Interviewer: What is the target?

Designer: A tetratricopeptide repeat protein from the Trueperaceae, possibly just one domain of it. Repeats of this family are pairs of packed helices that often serve as docking surfaces for other proteins.
The target sequence: MQELLYEAARHYKRGKALFERGDLRGALLAYSEALRDLHAVEPQRMRDVLLAQVYLSRYQVAIKVEPKTAGSDLRQGYAYARTTKEPMLRELAEQLWEALHRQVAGKTR

Interviewer: And where does the binder sit on it?

Designer: Across several of the target's helices. The site mixes greasy side chains, such as Leu5, Met46, Val49, Leu50, Met88, Leu89 and Leu92, with charged ones: Lys13, Lys16 and Arg45 are positive, Glu3 and Glu91 negative. The binder is a 66-residue minibinder that covers the site with two helices.
The starting binder: IEEFFEFFDLALDVFIAMEDRRLRRRARRAGGGDDDDDDEEYHVAQEVFLDLLRDLGEEYLRSKNQ

Predicted structure:
Amino acid sequence: MQELLYEAARHYKRGKALFERGDLRGALLAYSEALRDLHAVEPQRMRDVLLAQVYLSRYQVAIKVEPKTAGSDLRQGYAYARTTKEPMLRELAEQLWEALHRQVAGKTR
Amino acid sequence: IEEFFEFFDLALDVFIAMEDRRLRRRARRAGGGDDDDDDEEYHVAQEVFLDLLRDLGEEYLRSKNQ
């Protein structure tokens, strides 16, 4: 459904607003609604771009709330970012991926 | 990295605004425009988003490489 992209975009914006207000659980729920809508959309460029962005955004919230399960969101967002033709989104995914590895290695610093 | 989130939000705001306008035109369908049930304008909003995101992204990467 074409309106699913619109609804997902609104859920993402709501999740981001909730995250900025410190409502981490609300942000996770809103991002999850966006992902549900996006997965129902037919494969297309904007869908994959939004999937990448929402997964990466949910990762940044999940690392604070459920750090043991946040890695799945990063891997999903990274995978979708690599399938897009948006170089900036690929760069974002690479930076987050490197930051995760730096956190693990940073225990030696 | 925060710059990317700002650029993404800007492009997405444009998409949402175009879709809001399109949906309001469809809501007025009794006196609406020519083909208010036409979904081709939905694809236009998608293309605007993708073009804008790419333009902003390329400009960002170019400035970062200076």

Interviewer: How do you know what each edit does?

Designer: Only by computation: a structure prediction model supplies the poses, and its confidence in the interface stands in for binding. Nothing here is measured.

Interviewer: Start with D9W, on the binder's first helix. Is the D9W variant going to bind the target worse?

Designer: Yes, much worse, by prediction, so the starting design remains the current lead. Its Asp9 hydrogen-bonds to the target's Tyr12 and forms a salt bridge with the target's Lys16. The model can't place Trp9 with any certainty, so there are no new contacts to read. The likely cost is the negative charge, which tryptophan cannot supply to a lysine.

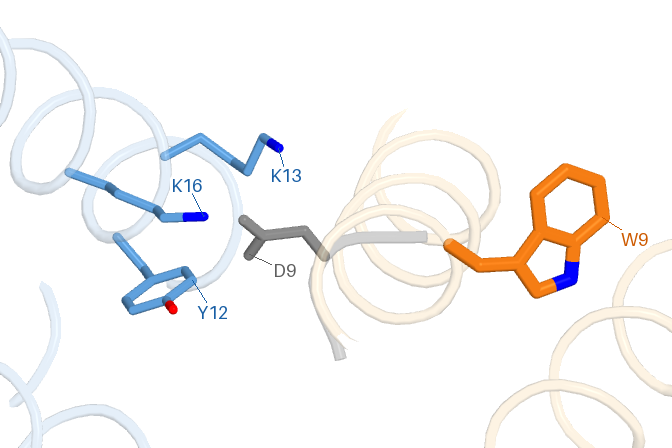
D9W on the binder, laid onto the earlier design's pose, with the old side chain gray, the new one orange and the target's Tyr12, Lys13 and Lys16 blue. Dashes in these pictures mark polar contacts in a single prediction; the text counts only contacts that most of the models share.

Interviewer: The next step pairs F4W with F5Y, near the start of the same helix. Tell me whether the two edits affect how the binder binds the target.

Designer: They don't appear to; predicted binding is about the same, and neither is kept. Phe4 lies against the target's Met88, Leu89 and Leu92, while Phe5 touches Gln53 and Gln60. Trp4 keeps Met88 and Leu89 and gains a hydrogen bond to Gln53; Tyr5 gains one to Gln60. But contacts elsewhere slip, including one from the binder's Phe8 to the target's Val49. Perhaps the gains and losses cancel.

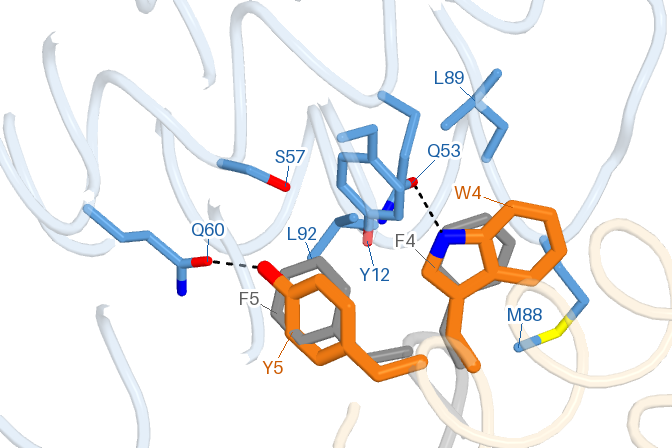
F4W and F5Y on the binder, with the target's Tyr12, Gln53, Ser57, Gln60, Met88, Leu89 and Leu92.

Interviewer: Now L53Y, on the binder's second helix. Relative to the current lead, would L53Y be expected to raise or lower binding to the target?

Designer: Raise it, most likely, and L53Y is carried forward into a new current lead. Leu53 touches only the target's Glu86. Tyr53 lies against Val49, Met88 and Leu89 instead. A larger, aromatic side chain probably covers more of that greasy patch.

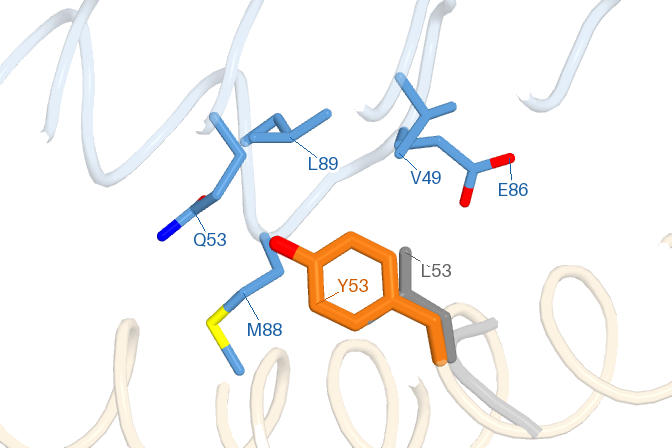
L53Y on the binder, with the target's Val49, Gln53, Glu86, Met88 and Leu89.

Interviewer: Three residues back on that helix, predict the outcome of L50F on complex formation with the target.

Designer: Predicted to leave complex formation about where it is, so Leu50 stays. Leu50 rests on the target's Arg45. Phe50 adds Met46, Val49 and Glu86, yet the binder's Tyr53 loses Val49 and its Gln46 loses Leu5. The extra bulk may simply trade one set of contacts for another.

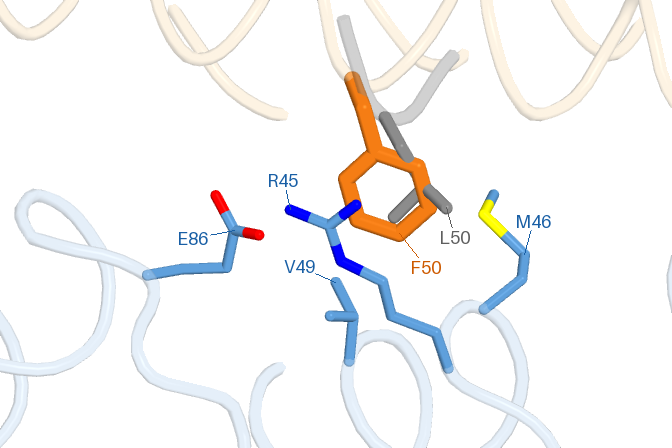
L50F on the binder, with the target's Arg45, Met46, Val49 and Glu86.

Interviewer: Back to the first helix for F15Y. Is the F15Y variant going to bind the target worse?

Designer: Yes, worse, according to the prediction, and the edit is dropped. Phe15 nestles against the target's Leu5, Ala9 and Met46, and Tyr15 touches the same three. What changes is the added hydroxyl, a polar group that probably sits poorly among greasy neighbours. The binder's Asp20 also loses some packing on the target's Tyr6.

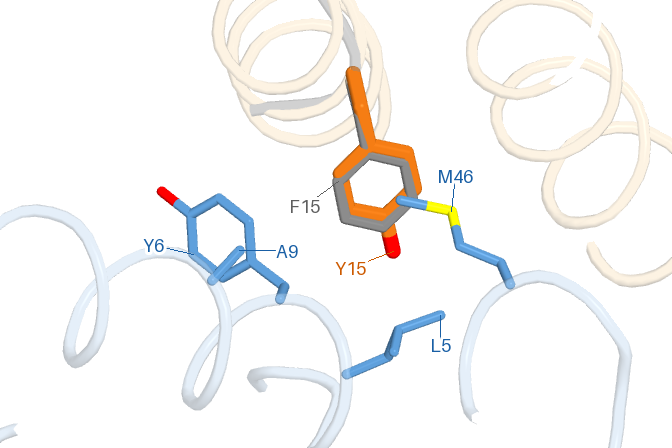
F15Y on the binder, with the target's Leu5, Tyr6, Ala9 and Met46.

Interviewer: D13R reverses a charge on that helix. Tell me whether D13R affects how the binder binds the target.

Designer: It seems to: binding is predicted to weaken, so Asp13 stays. Asp13 forms a salt bridge with the target's Lys13. Arg13 still packs on that lysine, but now positive faces positive, and repulsion is the plausible reason. The neighbouring salt bridge, from the binder's Asp9 to the target's Lys16, disappears too.

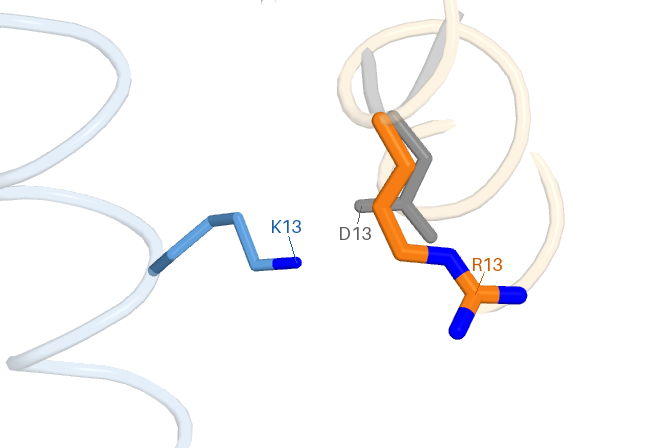
D13R on the binder, with the target's Lys13.

Interviewer: Next, two edits together: R22L on the first helix and Y42F on the second. Relative to the current lead, would R22L with Y42F be expected to raise or lower binding to the target?

Designer: Lower it, most likely, and neither is kept. In this model Arg22 only grazes the target's Gln2, and Leu22 has no steady contact at all. Tyr42 packs on Gln2; Phe42 keeps that and adds Leu5 and Tyr6. Meanwhile the binder's Asp20 loses its hydrogen bond to the target's Tyr6, which may contribute. The step can't say which edit does the harm.

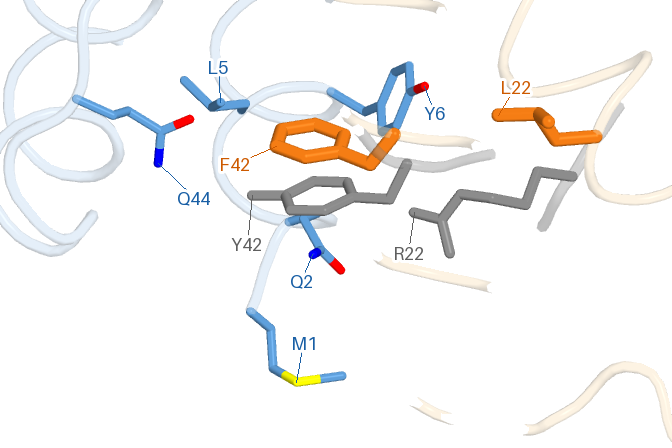
R22L and Y42F on the binder, with the target's Met1, Gln2, Leu5, Tyr6 and Gln44.

Interviewer: Staying on the second helix, predict the outcome of Q46Y on complex formation with the target.

Designer: Complex formation is predicted to be disfavoured, so the glutamine stays. Gln46 packs on the target's Leu5 and Met46 and hydrogen-bonds to Gln44. Tyr46 keeps only Met46. Losing that polar partner is a likely part of the cost. Farther off, the salt bridge between the binder's Arg26 and the target's Glu3 goes as well.

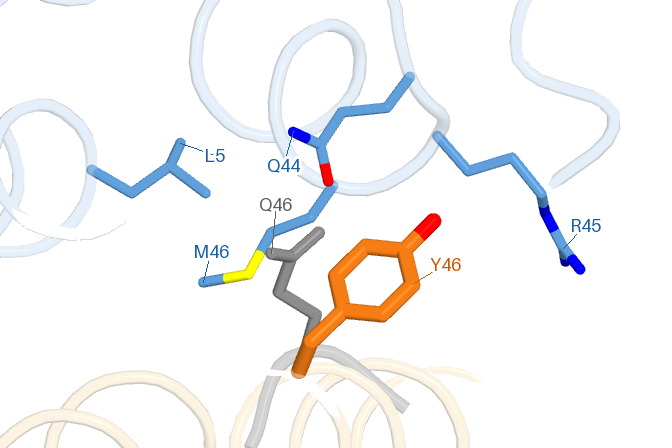
Q46Y on the binder, with the target's Leu5, Gln44, Arg45 and Met46.

Interviewer: Another pair: D34T in the loop between the helices, and G57I on the second helix. Is the variant with D34T and G57I going to bind the target worse?

Designer: No, about equally, as predicted, and the current lead stands. Position 34 has no steady contact with the target before or after. Gly57 barely reaches the target's Met88, while Ile57 packs on it. In exchange, the binder's Phe7 loses Met88 and its Leu61 loses Pro87. The new greasy side chain perhaps only takes over contact its neighbours already made.

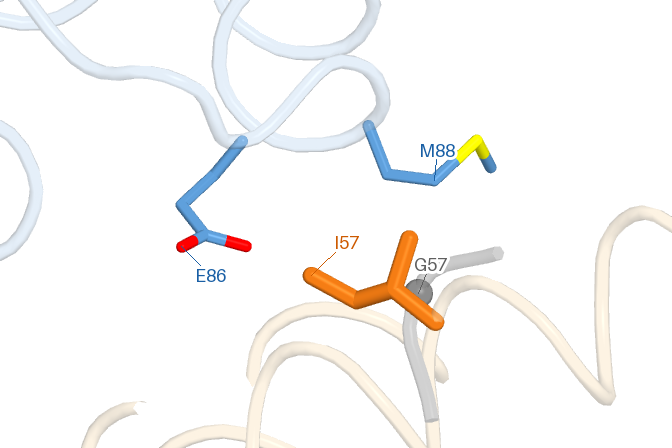
G57I on the binder, with the target's Glu86 and Met88.

Interviewer: I16L is a subtle edit, one greasy residue for another on the first helix. Tell me whether I16L affects how the binder binds the target.

Designer: It doesn't appear to; the prediction is about level, and Ile16 remains. Ile16 packs on the target's Ala9, Arg10 and Lys13. Leu16 keeps all three and adds Tyr6. The two side chains are alike in size and greasiness, which probably explains the small effect.

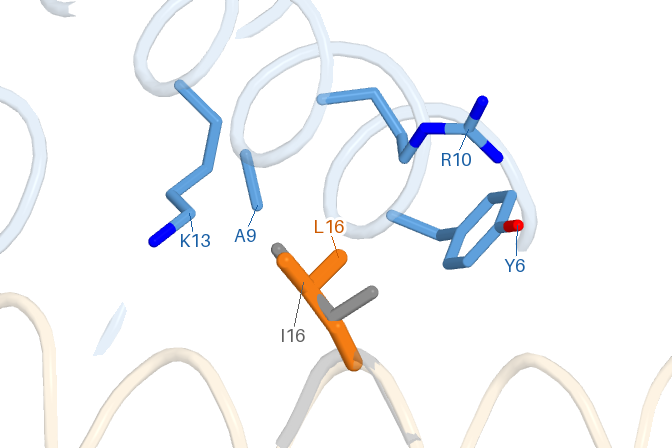
I16L on the binder, with the target's Tyr6, Ala9, Arg10 and Lys13.

Interviewer: Then the very first residue, in the loop ahead of the first helix. Relative to the current lead, would I1P be expected to raise or lower binding to the target?

Designer: Raise it, most likely, and by a large margin; I1P joins L53Y in the new current lead. Yet Ile1 packs on the target's Leu92 and Leu96, whereas Pro1 only brushes Leu92 and Gln95. The contacts don't explain the gain. Proline does stiffen a backbone, which might help at the chain's start, but that is a guess.

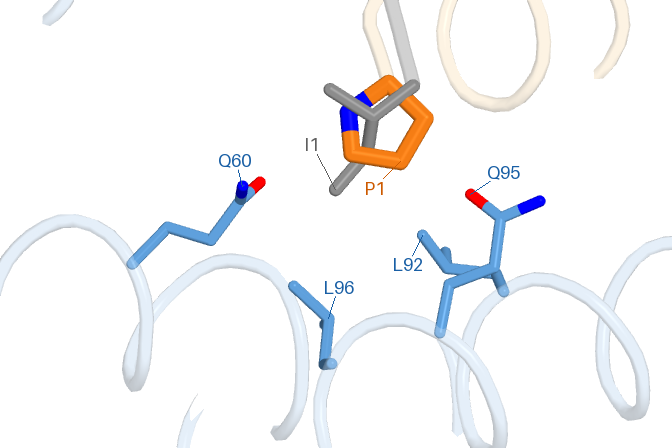
I1P on the binder, with the target's Gln60, Leu92, Gln95 and Leu96.

Interviewer: Predict the outcome of L12Y, in the middle of the first helix, on complex formation with the target.

Designer: Complex formation is predicted to be strongly disfavoured, and Leu12 stays. Leu12 packs on the target's Ala9, Tyr12 and Lys13. Tyr12 on the binder keeps the target's Ala9 and Tyr12 and swaps Lys13 for Leu50. That is a modest change for so large a drop. The tyrosine's extra bulk and its hydroxyl may fit badly at the centre of the interface.

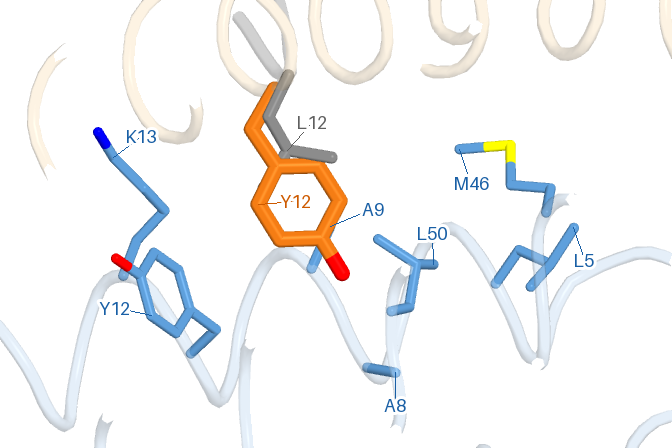
L12Y on the binder, with the target's Leu5, Ala8, Ala9, Tyr12, Lys13, Met46 and Leu50.

Interviewer: Y53V revisits a position already edited on the second helix. Is the Y53V variant going to bind the target worse?

Designer: Yes, worse, the model predicts, so Tyr53 is retained. Tyr53 packs on the target's Glu86, Met88 and Leu89. Val53 only skims Glu86 and Met88 and loses Leu89. Valine is probably too small to cover the patch, which agrees with leucine trailing tyrosine here earlier.

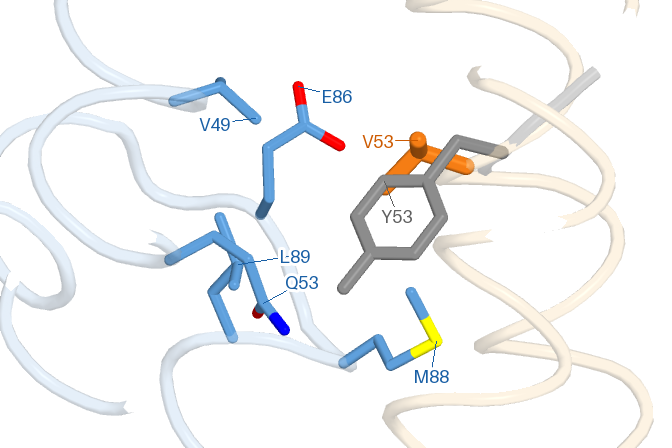
Y53V on the binder, with the target's Val49, Gln53, Glu86, Met88 and Leu89.

Interviewer: Position 22 also returns, this time alone, as R22E. Tell me whether R22E affects how the binder binds the target.

Designer: It seems to: binding is predicted to weaken greatly, and the arginine stays. In the current lead, the side chain of Arg22 hydrogen-bonds to the backbone of the target's Gln2. Glu22 finds no steady contact, and the binder's Leu23 loses its packing on the target's Glu3. Swapping positive for negative probably hurts, with Glu3 close by on the target.

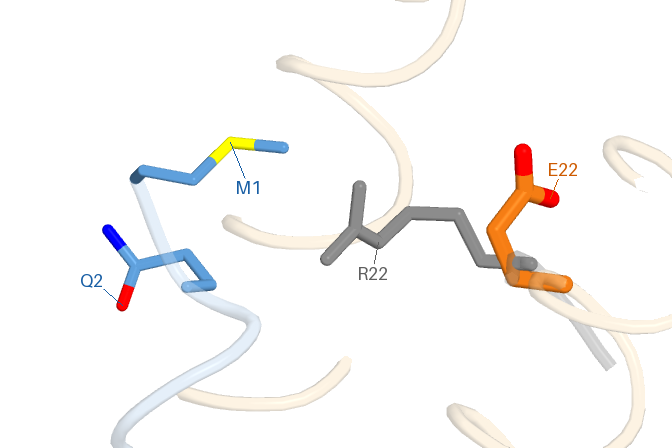
R22E on the binder, with the target's Met1 and Gln2.

Interviewer: Positions 4 and 5 come back as a pair, F4Q with F5N. Relative to the current lead, would F4Q with F5N be expected to raise or lower binding to the target?

Designer: Raise it, most likely, and both edits are carried forward. Phe4 packs on the target's Met88, Glu91, Leu92 and Gln95; Gln4 keeps Met88 and Leu92 and hydrogen-bonds to Gln53. Phe5 packs on Gln53, Ser57, Gln60 and Leu92; Asn5 keeps only Gln53, through a hydrogen bond. Hydrogen bonds alone can't be the answer, since Trp4 and Tyr5 formed them without a predicted gain. Smaller, more polar side chains may suit this glutamine-rich edge better, though the pair can't be split.

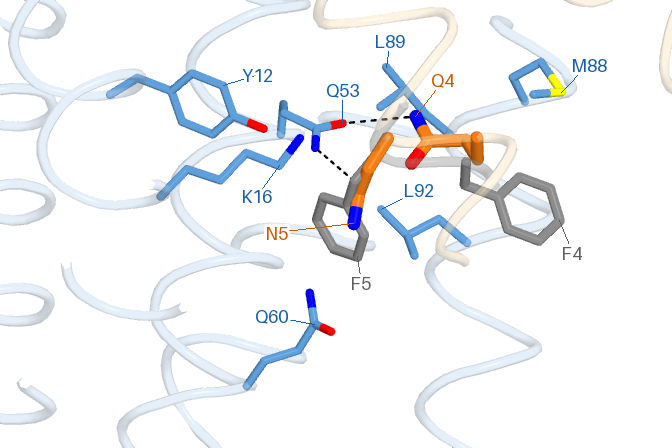
F4Q and F5N on the binder, with the target's Tyr12, Lys16, Gln53, Gln60, Met88, Leu89 and Leu92.

Interviewer: Predict the outcome of D20E, toward the far end of the first helix, on complex formation with the target.

Designer: Predicted to leave complex formation roughly unaffected, so Asp20 stays. Asp20 packs on the target's Tyr6 and hydrogen-bonds to it. Glu20 does both and adds a salt bridge with Arg10. The charge is the same either way, and the extra salt bridge apparently brings little.

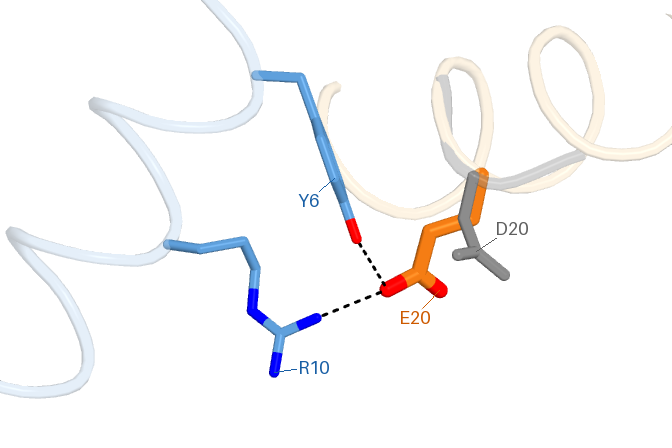
D20E on the binder, with the target's Tyr6 and Arg10.

Interviewer: Now F15T on the first helix together with L50I on the second. Is the variant with F15T and L50I going to bind the target worse?

Designer: Yes, far worse, by prediction, and neither is kept. Phe15 packs on the target's Leu5, Ala9 and Met46; Thr15 keeps Met46, gains Tyr6 and loses the other two. Leu50 packs on Arg45 and Met46; Ile50 trades Met46 for Val49. Threonine is smaller and more polar than phenylalanine, a plausible cause, but the step doesn't separate the two edits.

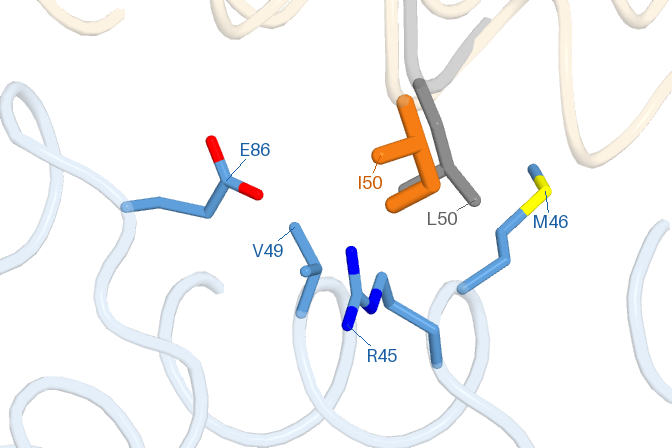
L50I on the binder, with the target's Arg45, Met46, Val49 and Glu86.

Interviewer: Where does that leave the design?

Designer: The best design overall is the start plus L53Y, I1P, F4Q and F5N. It is predicted to bind far better than the start, though whether it really binds is unknown.
The final binder: PEEQNEFFDLALDVFIAMEDRRLRRRARRAGGGDDDDDDEEYHVAQEVFLDLYRDLGEEYLRSKNQ

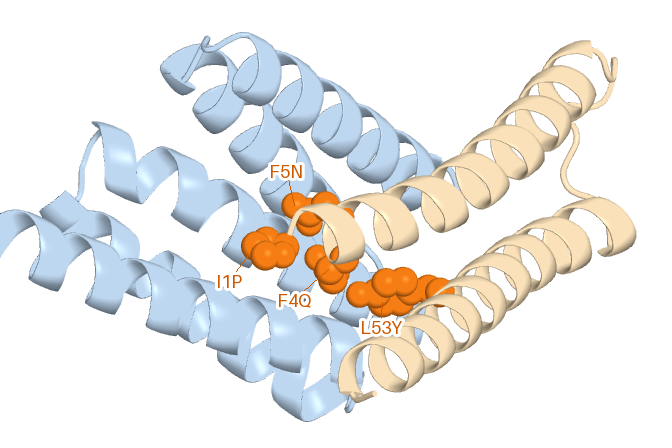
The whole final complex, target pale blue and binder pale orange, with the side chains that differ from the start as orange spheres.

Interviewer: So what does this target want from a binder?

Designer: On the first helix, the predictions favor aspartates at positions 9 and 13, facing the target's Lys16 and Lys13; avoid losing the charge at 9 or reversing it at 13. They favor leucine over tyrosine at 12, and a purely greasy aromatic at 15, where even one hydroxyl is predicted to cost something. Position 16 accepts isoleucine or leucine, and 20 either acid. Keep arginine at 22: glutamate is strongly disfavoured, and leucine did poorly too, though alongside Y42F.

Interviewer: And the rest?

Designer: On the second helix, the predictions favor tyrosine at 53, over the target's Met88 and Leu89, ahead of leucine or valine. They also favor glutamine at 46, near the target's Gln44. Leucine and phenylalanine look equivalent at 50; isoleucine is unresolved, having been tried only with F15T. At the chain's start, proline at 1 is favored for reasons the contacts don't show, and glutamine and asparagine at 4 and 5 are favored as a pair. The broader lesson is to match the target's lysines with acids, fill its greasy patches with side chains of the right size, and not to count contacts as proof: several edits add them with no predicted gain.